Researcher: A phenylalanine on a helix of the target, a BrnT family bacterial toxin, sits at the heart of this site. The binder is a nanobody, numbered sequentially rather than by an antibody scheme.

Target: MDRLTGITGFQWDEGNLSKNPGKHGVANSESEDIFFNEPLIVADDMKHSGIERRWFALGKTNAERRLFVVFTIRKDKIRIISSRDMNRKEQNSYEKAEKNSSGIQD

Starting nanobody: DVQLQESGGGLVQAGGSLRLSCAASGSVSSFYNMGWWRQAPGKEREFVARISRYGITDLADSVKGRFTISIDSAENTLALQMNRLKPEDTAVYYCFAKDIRDYWGQGTQVTVSS

Folding the sequences together gives this model.
Amino acid sequence: MDRLTGITGFQWDEGNLSKNPGKHGVANSESEDIFFNEPLIVADDMKHSGIERRWFALGKTNAERRLFVVFTIRKDKIRIISSRDMNRKEQNSYEKAEKNSSGIQD
Amino acid sequence: DVQLQESGGGLVQAGGSLRLSCAASGSVSSFYNMGWWRQAPGKEREFVARISRYGITDLADSVKGRFTISIDSAENTLALQMNRLKPEDTAVYYCFAKDIRDYWGQGTQVTVSS
């Protein structure tokens, strides 16, 4: 989580403002939500990092919707690139993290 | 049980400032996030600001540039610094904290006179 230190908000611009609501049915506020809920899994998106470093995150919204989010960091802001529901493999990994965070074997 | 208690509300002239504080009975570092919501008479409760455990902040468009949210871990408090207050900021302000559950304070009245 060291890469999230010093982040003061989100960057929304013409390139990303309407992309995910229109394409995936994910409101921009839902994409922001996952950074305020636990667990949050963040990893380098080595496969898709080109000139600009990209990361992906697995997290959940306030309404417990489970999202896969691709983002970059520009200066001190998170810029959301893509946001969609988790697939089954991603959800299985996320559920393991939830069990470990909540004290296991519930 | 988590308890949240707001303080710092009151009457202020337009253009003035107030600082709200929220004391938590549990450690503020144990929450996923904390924040402030407000409710004006006849309106639904609306989001004002939130801060994650990593320090990421998010503010409603109507308060950006005027309000600042922060956590003081040493005092175990959440704060909302409200500058350049307007009459439309008049509301009951509620402290909010979230872990697995949602926790709400009792609210503190902020009244901004013209």

How do they meet?

Modeller: Binder CDR1 and CDR2 gather around that residue, target Phe36, with hydrophobic Ile7, Phe10 and Phe35 and acidic Glu32, Asp33 and Glu38 nearby. All structures and outcomes here are computational estimates, not measurements.

Researcher: What does Tyr54→Ile/Asp58→Asn/Lys98→Asn do to the nanobody?

Modeller: It is predicted to be very damaging. No reliable pose emerges. Isoleucine cannot make Tyr54's hydrogen bond to target Glu38, but any of the mutations could be responsible.

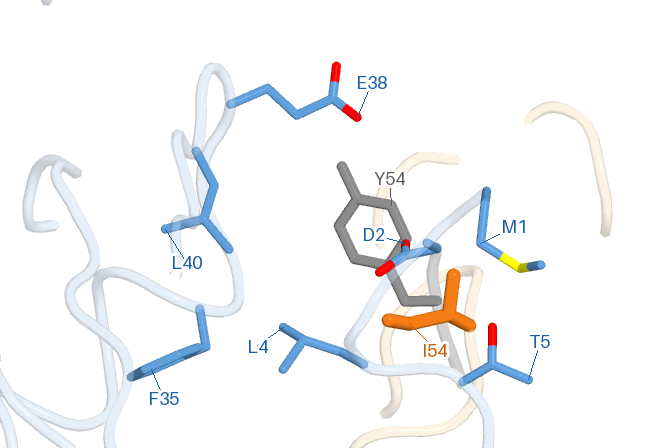
Tyr54→Ile near target Met1 and Glu38, with the old side chain gray, the new orange and target residues blue. Throughout, dashed lines are the polar contacts of just the one model drawn; the description keeps to bonds found in a majority of the models.

Researcher: And Tyr32→Trp/Gly55→Met/Asp58→Glu?

Modeller: This is predicted to stabilize the complex and becomes the running best. In CDR1, the larger Trp32 ring keeps tyrosine's packing against target Asn37 and Glu38 and also reaches Lys60, which may explain the gain. Binder Met55 only grazes target Ile7, and Glu58, like the aspartate, lies against target Phe36 near the like-charged Glu32.

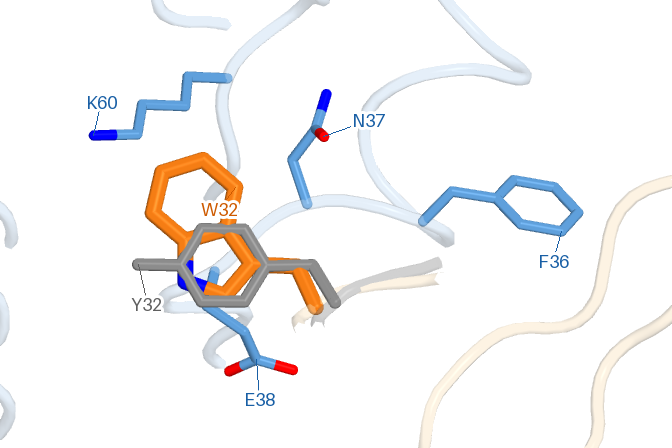
Tyr32→Trp beside target Asn37, Glu38 and Lys60.

Researcher: What about adding Asn33→Gln/Ser52→Asn/Ile56→Met?

Modeller: The variant is predicted to be advantageous, so it is the new running best. The longer Gln33 keeps its hydrogen bond to the target's Phe36 backbone and adds bonds to Asn37 and Asn62. Binder Asn52 gains one to the target's Phe35 backbone. Flexible Met56 trades target Leu4 for Phe10 and Ile78. Together these apparently outweigh some lost contact between CDR2 and target Glu38.

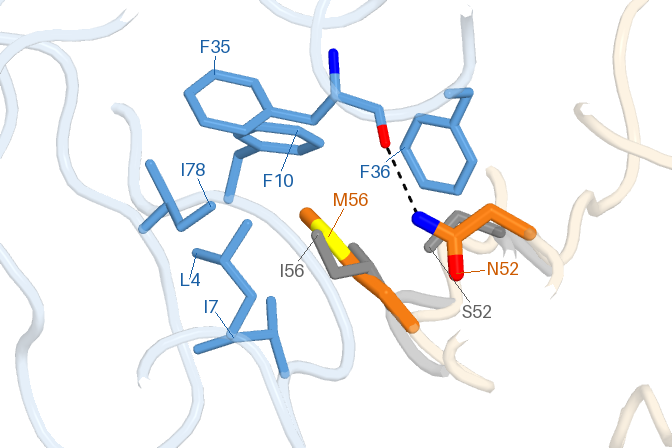
Ile56→Met and Ser52→Asn among target Phe10, Phe35, Phe36 and Ile78.

Researcher: Suppose we take Asn52→Ser/Met56→Ile/Thr57→Ile?

Modeller: That is predicted to destabilize the complex. Ser52 loses the bond to target Phe35, and Ile56 regains target Leu4 but gives up Phe10, Phe35 and Ile78. Binder residue 57 still pairs backbones with target Gly9, but no longer with Ile7. Tyr54's restored bond to target Glu38 seems insufficient compensation.

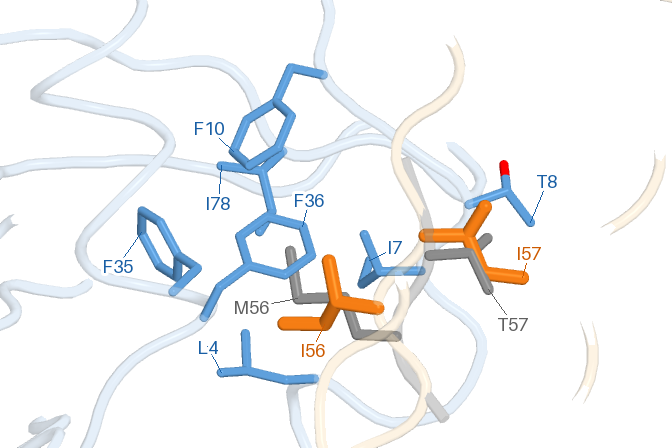
Met56→Ile and Thr57→Ile near target Ile7, Phe10 and Ile78.

Researcher: How does Arg50→Phe/Asn52→Arg/Lys98→Trp fare?

Modeller: It is predicted to be severely damaging, with no dependable pose. It removes Arg50's salt bridge to target Asp33 and puts bulkier residues against target Phe36 and, from CDR3, Asn62.

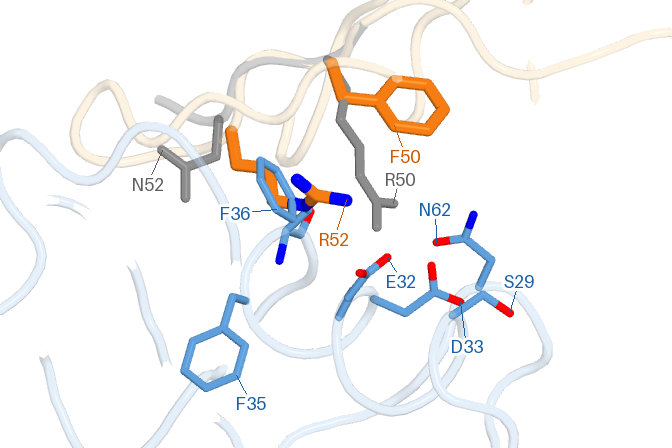
Arg50→Phe and Asn52→Arg, overlaid on the earlier pose, near target Asp33 and Phe36.

Researcher: What does Arg53→Leu do alone?

Modeller: It is predicted to be damaging. Leucine packs against target Glu38 but cannot replace arginine's salt bridge. Binder Tyr54 gains contacts with target Leu4 and Glu38, yet the charge pair appears to matter more.

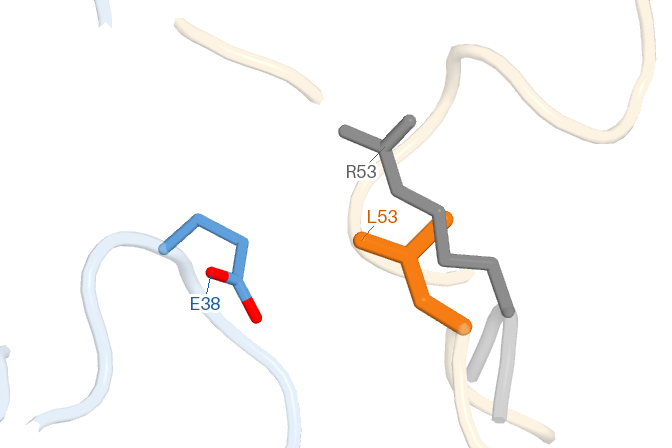
Arg53→Leu beside target Glu38.

Researcher: And Arg50→Leu?

Modeller: This single mutation is predicted to destabilize the complex greatly. No credible pose remains. Arginine both lies against target Phe36 and pairs with Asp33, so a shorter, purely hydrophobic side chain probably does only part of the job.

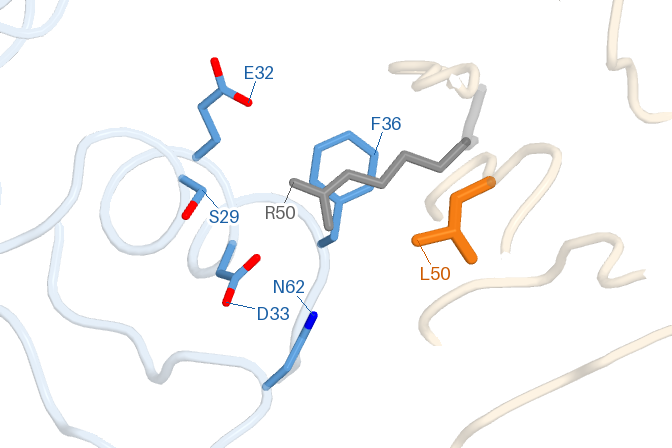
Arg50→Leu near target Asp33 and Phe36.

Researcher: What happens with Asn52→Asp?

Modeller: It is predicted to be highly damaging, and the pose becomes uncertain. Asparagine's amide can donate a hydrogen bond to the target's Phe35 backbone. Aspartate has nearly the same shape but cannot donate, and would likely bury a negative charge beside target Phe36.

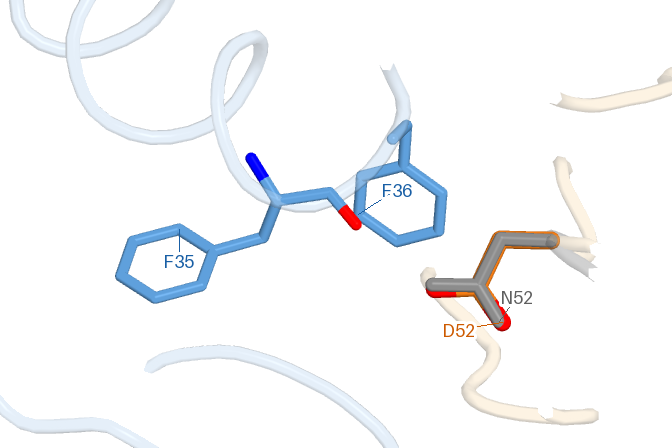
Asn52→Asp, overlaid on the earlier pose, beside target Phe35 and Phe36.

Researcher: How about Tyr54→Phe/Met56→Ser/Thr57→Ile?

Modeller: These are predicted to destabilize the complex sharply, leaving no trustworthy pose. Binder Tyr54 has little contact to lose by now, so a likelier cause is small, polar Ser56 vacating the target's hydrophobic patch, though Ile57 may contribute.

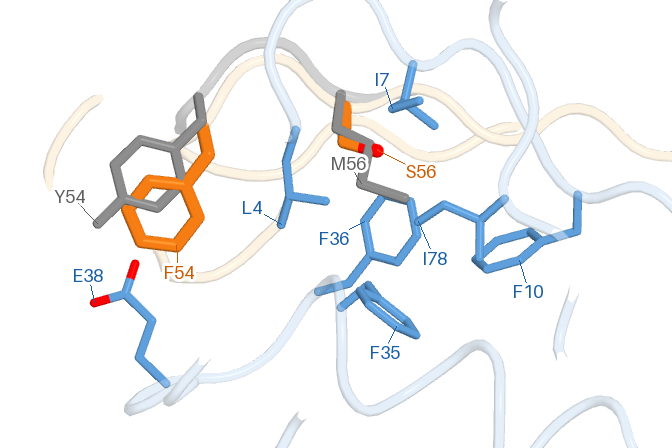
Met56→Ser and Tyr54→Phe, overlaid on the earlier pose, near target Phe10, Glu38 and Ile78.

Researcher: And Gln33→Glu/Arg53→Asn/Thr57→Phe?

Modeller: The combination is predicted to be very damaging. With no firm pose, I can only infer why: Glu33 loses the amide that bonds to the target's Phe36 backbone, Asn53 forfeits the salt bridge, and both make the binder more negative against an acidic surface.

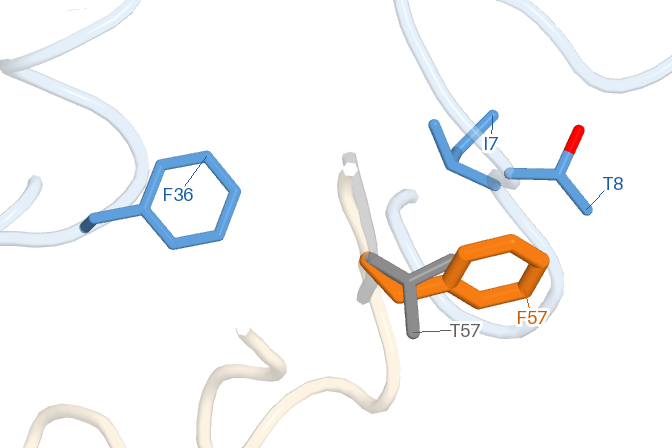
Thr57→Phe near target Ile7, Thr8 and Phe36.

Researcher: What of Asn52→Val/Arg53→Val/Thr57→Ser?

Modeller: This is predicted to destabilize the complex severely. No convincing placement emerges. Valine side chains offer neither the hydrogen bond to target Phe35 nor the charge for Glu38, and Ser57's effect cannot be separated out.

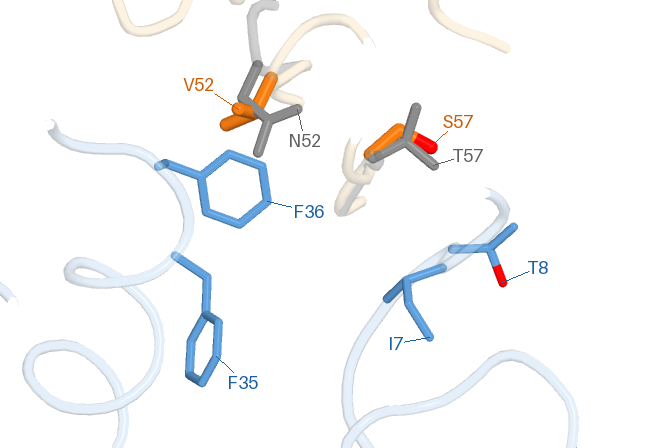
Asn52→Val and Thr57→Ser, overlaid on the earlier pose, near target Ile7 and Phe35.

Researcher: What does Trp32→Arg do?

Modeller: It is predicted to be strongly damaging. Arginine still touches target Glu38, but loses the packing against Asn37 and brings positive charge near Lys60. Binder Gln33 also loses target Asn37, and Lys98 loses Asn62, suggesting the ring helps seat its neighbours.

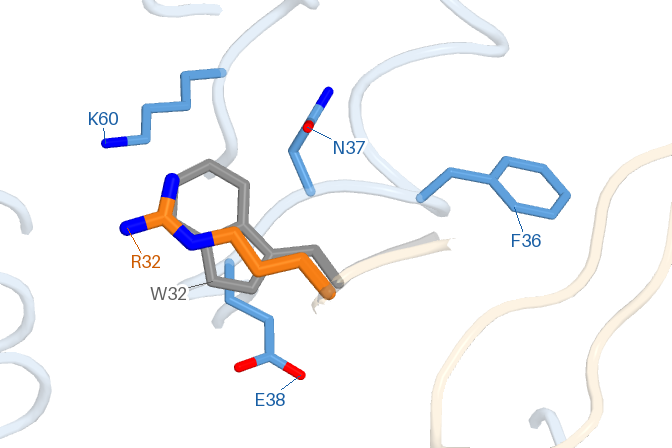
Trp32→Arg beside target Asn37, Glu38 and Lys60.

Researcher: And Gln33→Asn/Asn52→Ser/Glu58→Asn?

Modeller: That variant is predicted to be damaging. Asn58 replaces the like-charge pairing with a hydrogen bond to target Glu32, seemingly a benefit. However, the shorter Asn33 misses target Asn62 and Ser52 misses the Phe35 backbone, which probably costs more.

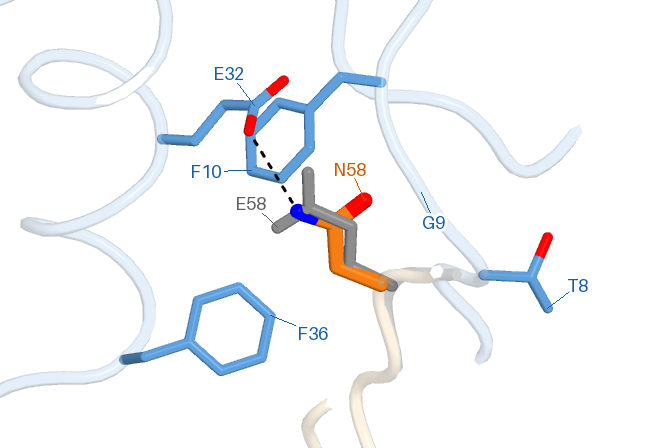
Glu58→Asn near target Phe10, Glu32 and Phe36.

Researcher: How does Arg50→Lys/Ile51→Pro/Asn52→Tyr compare?

Modeller: It is predicted to be deeply damaging, without a reliable pose. Lysine keeps the charge, but proline may distort the binder's strand and tyrosine may crowd target Phe36, so this says little about lysine alone.

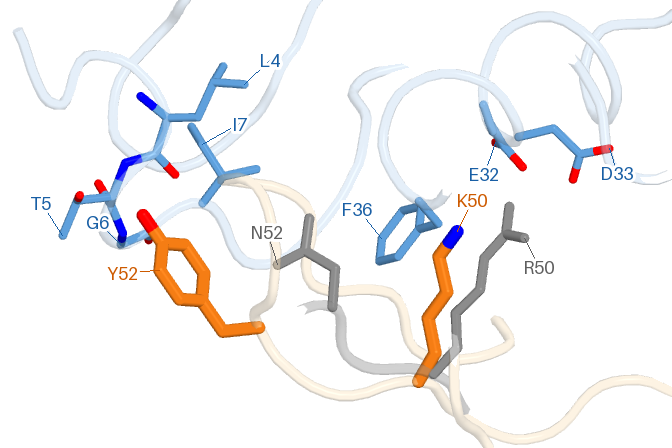
Arg50→Lys and Asn52→Tyr, overlaid on the earlier pose, near target Asp33 and Phe36.

Researcher: What about Arg50→Trp/Arg53→Phe/Lys98→Arg?

Modeller: These are predicted to destabilize the complex greatly. No pose is dependable, plausibly because aromatic rings cannot replace the salt bridges to target Asp33 and Glu38.

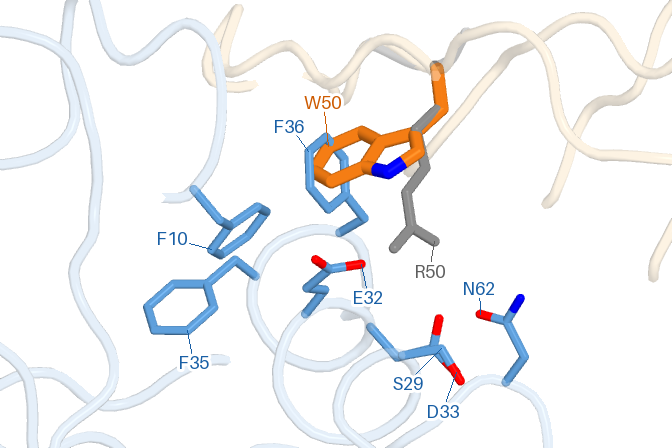
Arg50→Trp, overlaid on the earlier pose, near target Asp33 and Phe36.

Researcher: And Tyr54→Ser?

Modeller: The mutation is predicted to be advantageous and gives a new running best. Tyrosine only brushes target Glu38, whereas serine hydrogen-bonds to Asp2 and packs against Leu4. Binder Met56 now reaches target Leu4 too, so the small side chain may let CDR2 settle against the target's N-terminal loop.

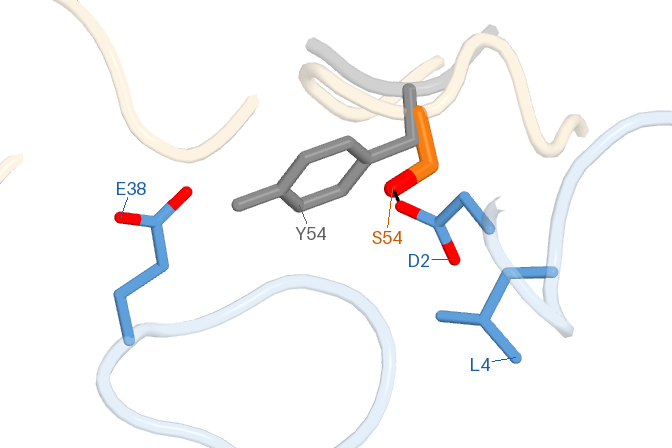
Tyr54→Ser near target Asp2, Leu4 and Glu38.

Researcher: From there, what does Arg50→Gln/Ser54→Arg/Glu58→Tyr do?

Modeller: It is predicted to be very damaging. Arg54 spreads across the target's N-terminus and Leu40, and Tyr58 adds packing against target Gly9. But the salt bridges to target Asp33 and Glu38 both disappear, as do Gln33's bonds to target Asn37 and Asn62. Extra peripheral contact apparently cannot make up for them.

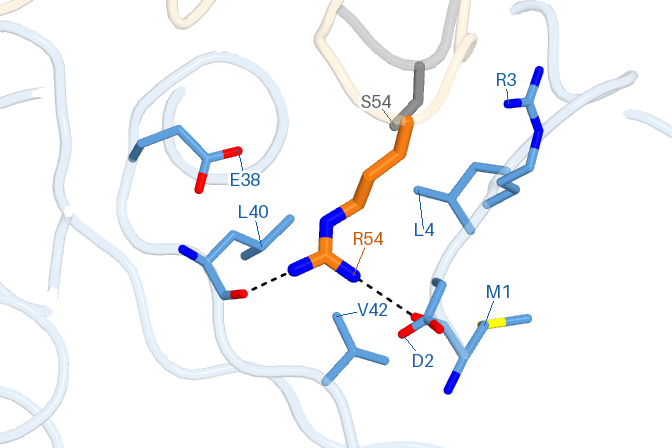
Ser54→Arg near target Met1, Asp2, Leu4 and Leu40.

Researcher: And Trp32→Asn/Ile51→Tyr/Glu58→Lys?

Modeller: This is predicted to destabilize the complex severely, and no clear pose forms. Lys58 might suit target Glu32, but Asn32 removes the binder's ring from target Asn37 and Lys60, and Tyr51 may disturb the fold. The cause remains unresolved.

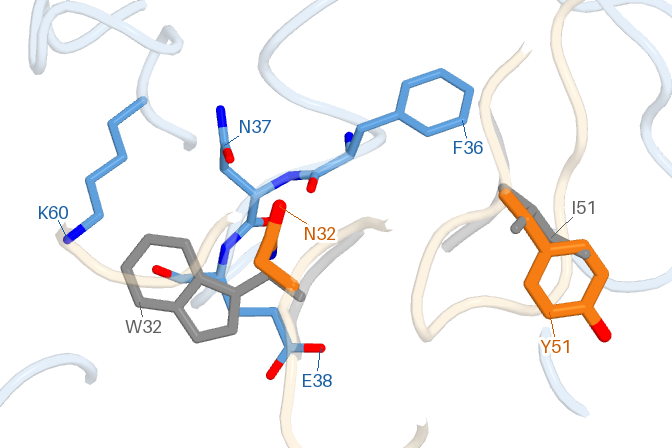
Trp32→Asn and Ile51→Tyr, overlaid on the earlier pose, near target Phe36, Asn37 and Lys60.

Researcher: Which design is best overall?

Modeller: The one carrying Tyr32→Trp/Asn33→Gln/Ser52→Asn/Tyr54→Ser/Gly55→Met/Ile56→Met/Asp58→Glu. It is predicted to be far more advantageous than the start, with a confidently modelled interface.

Final nanobody: DVQLQESGGGLVQAGGSLRLSCAASGSVSSFWQMGWWRQAPGKEREFVARINRSMMTELADSVKGRFTISIDSAENTLALQMNRLKPEDTAVYYCFAKDIRDYWGQGTQVTVSS

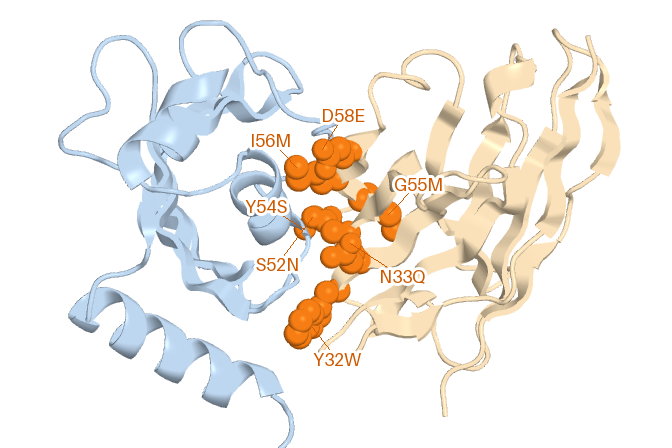
The final complex, with the target pale blue, the binder pale orange and side chains that differ from the start as orange spheres.

Researcher: So what does this target want from a binder?

Modeller: The predictions favor surrounding target Phe36 with side chains that also make polar contacts: Arg50 paired with target Asp33, and neutral amides at binder positions 33 and 52 bonding to the target's backbone. They favor Trp32 against target Asn37 and Lys60, Arg53 opposite Glu38, and small, polar Ser54 by Asp2. Binder Met56 suits the hydrophobic patch, with Thr57 pairing backbones alongside, although neither is varied alone. The predictions argue against hydrophobic replacements for either arginine, negative charge at binder position 52, arginine at 32, and trading central polar contacts for peripheral packing.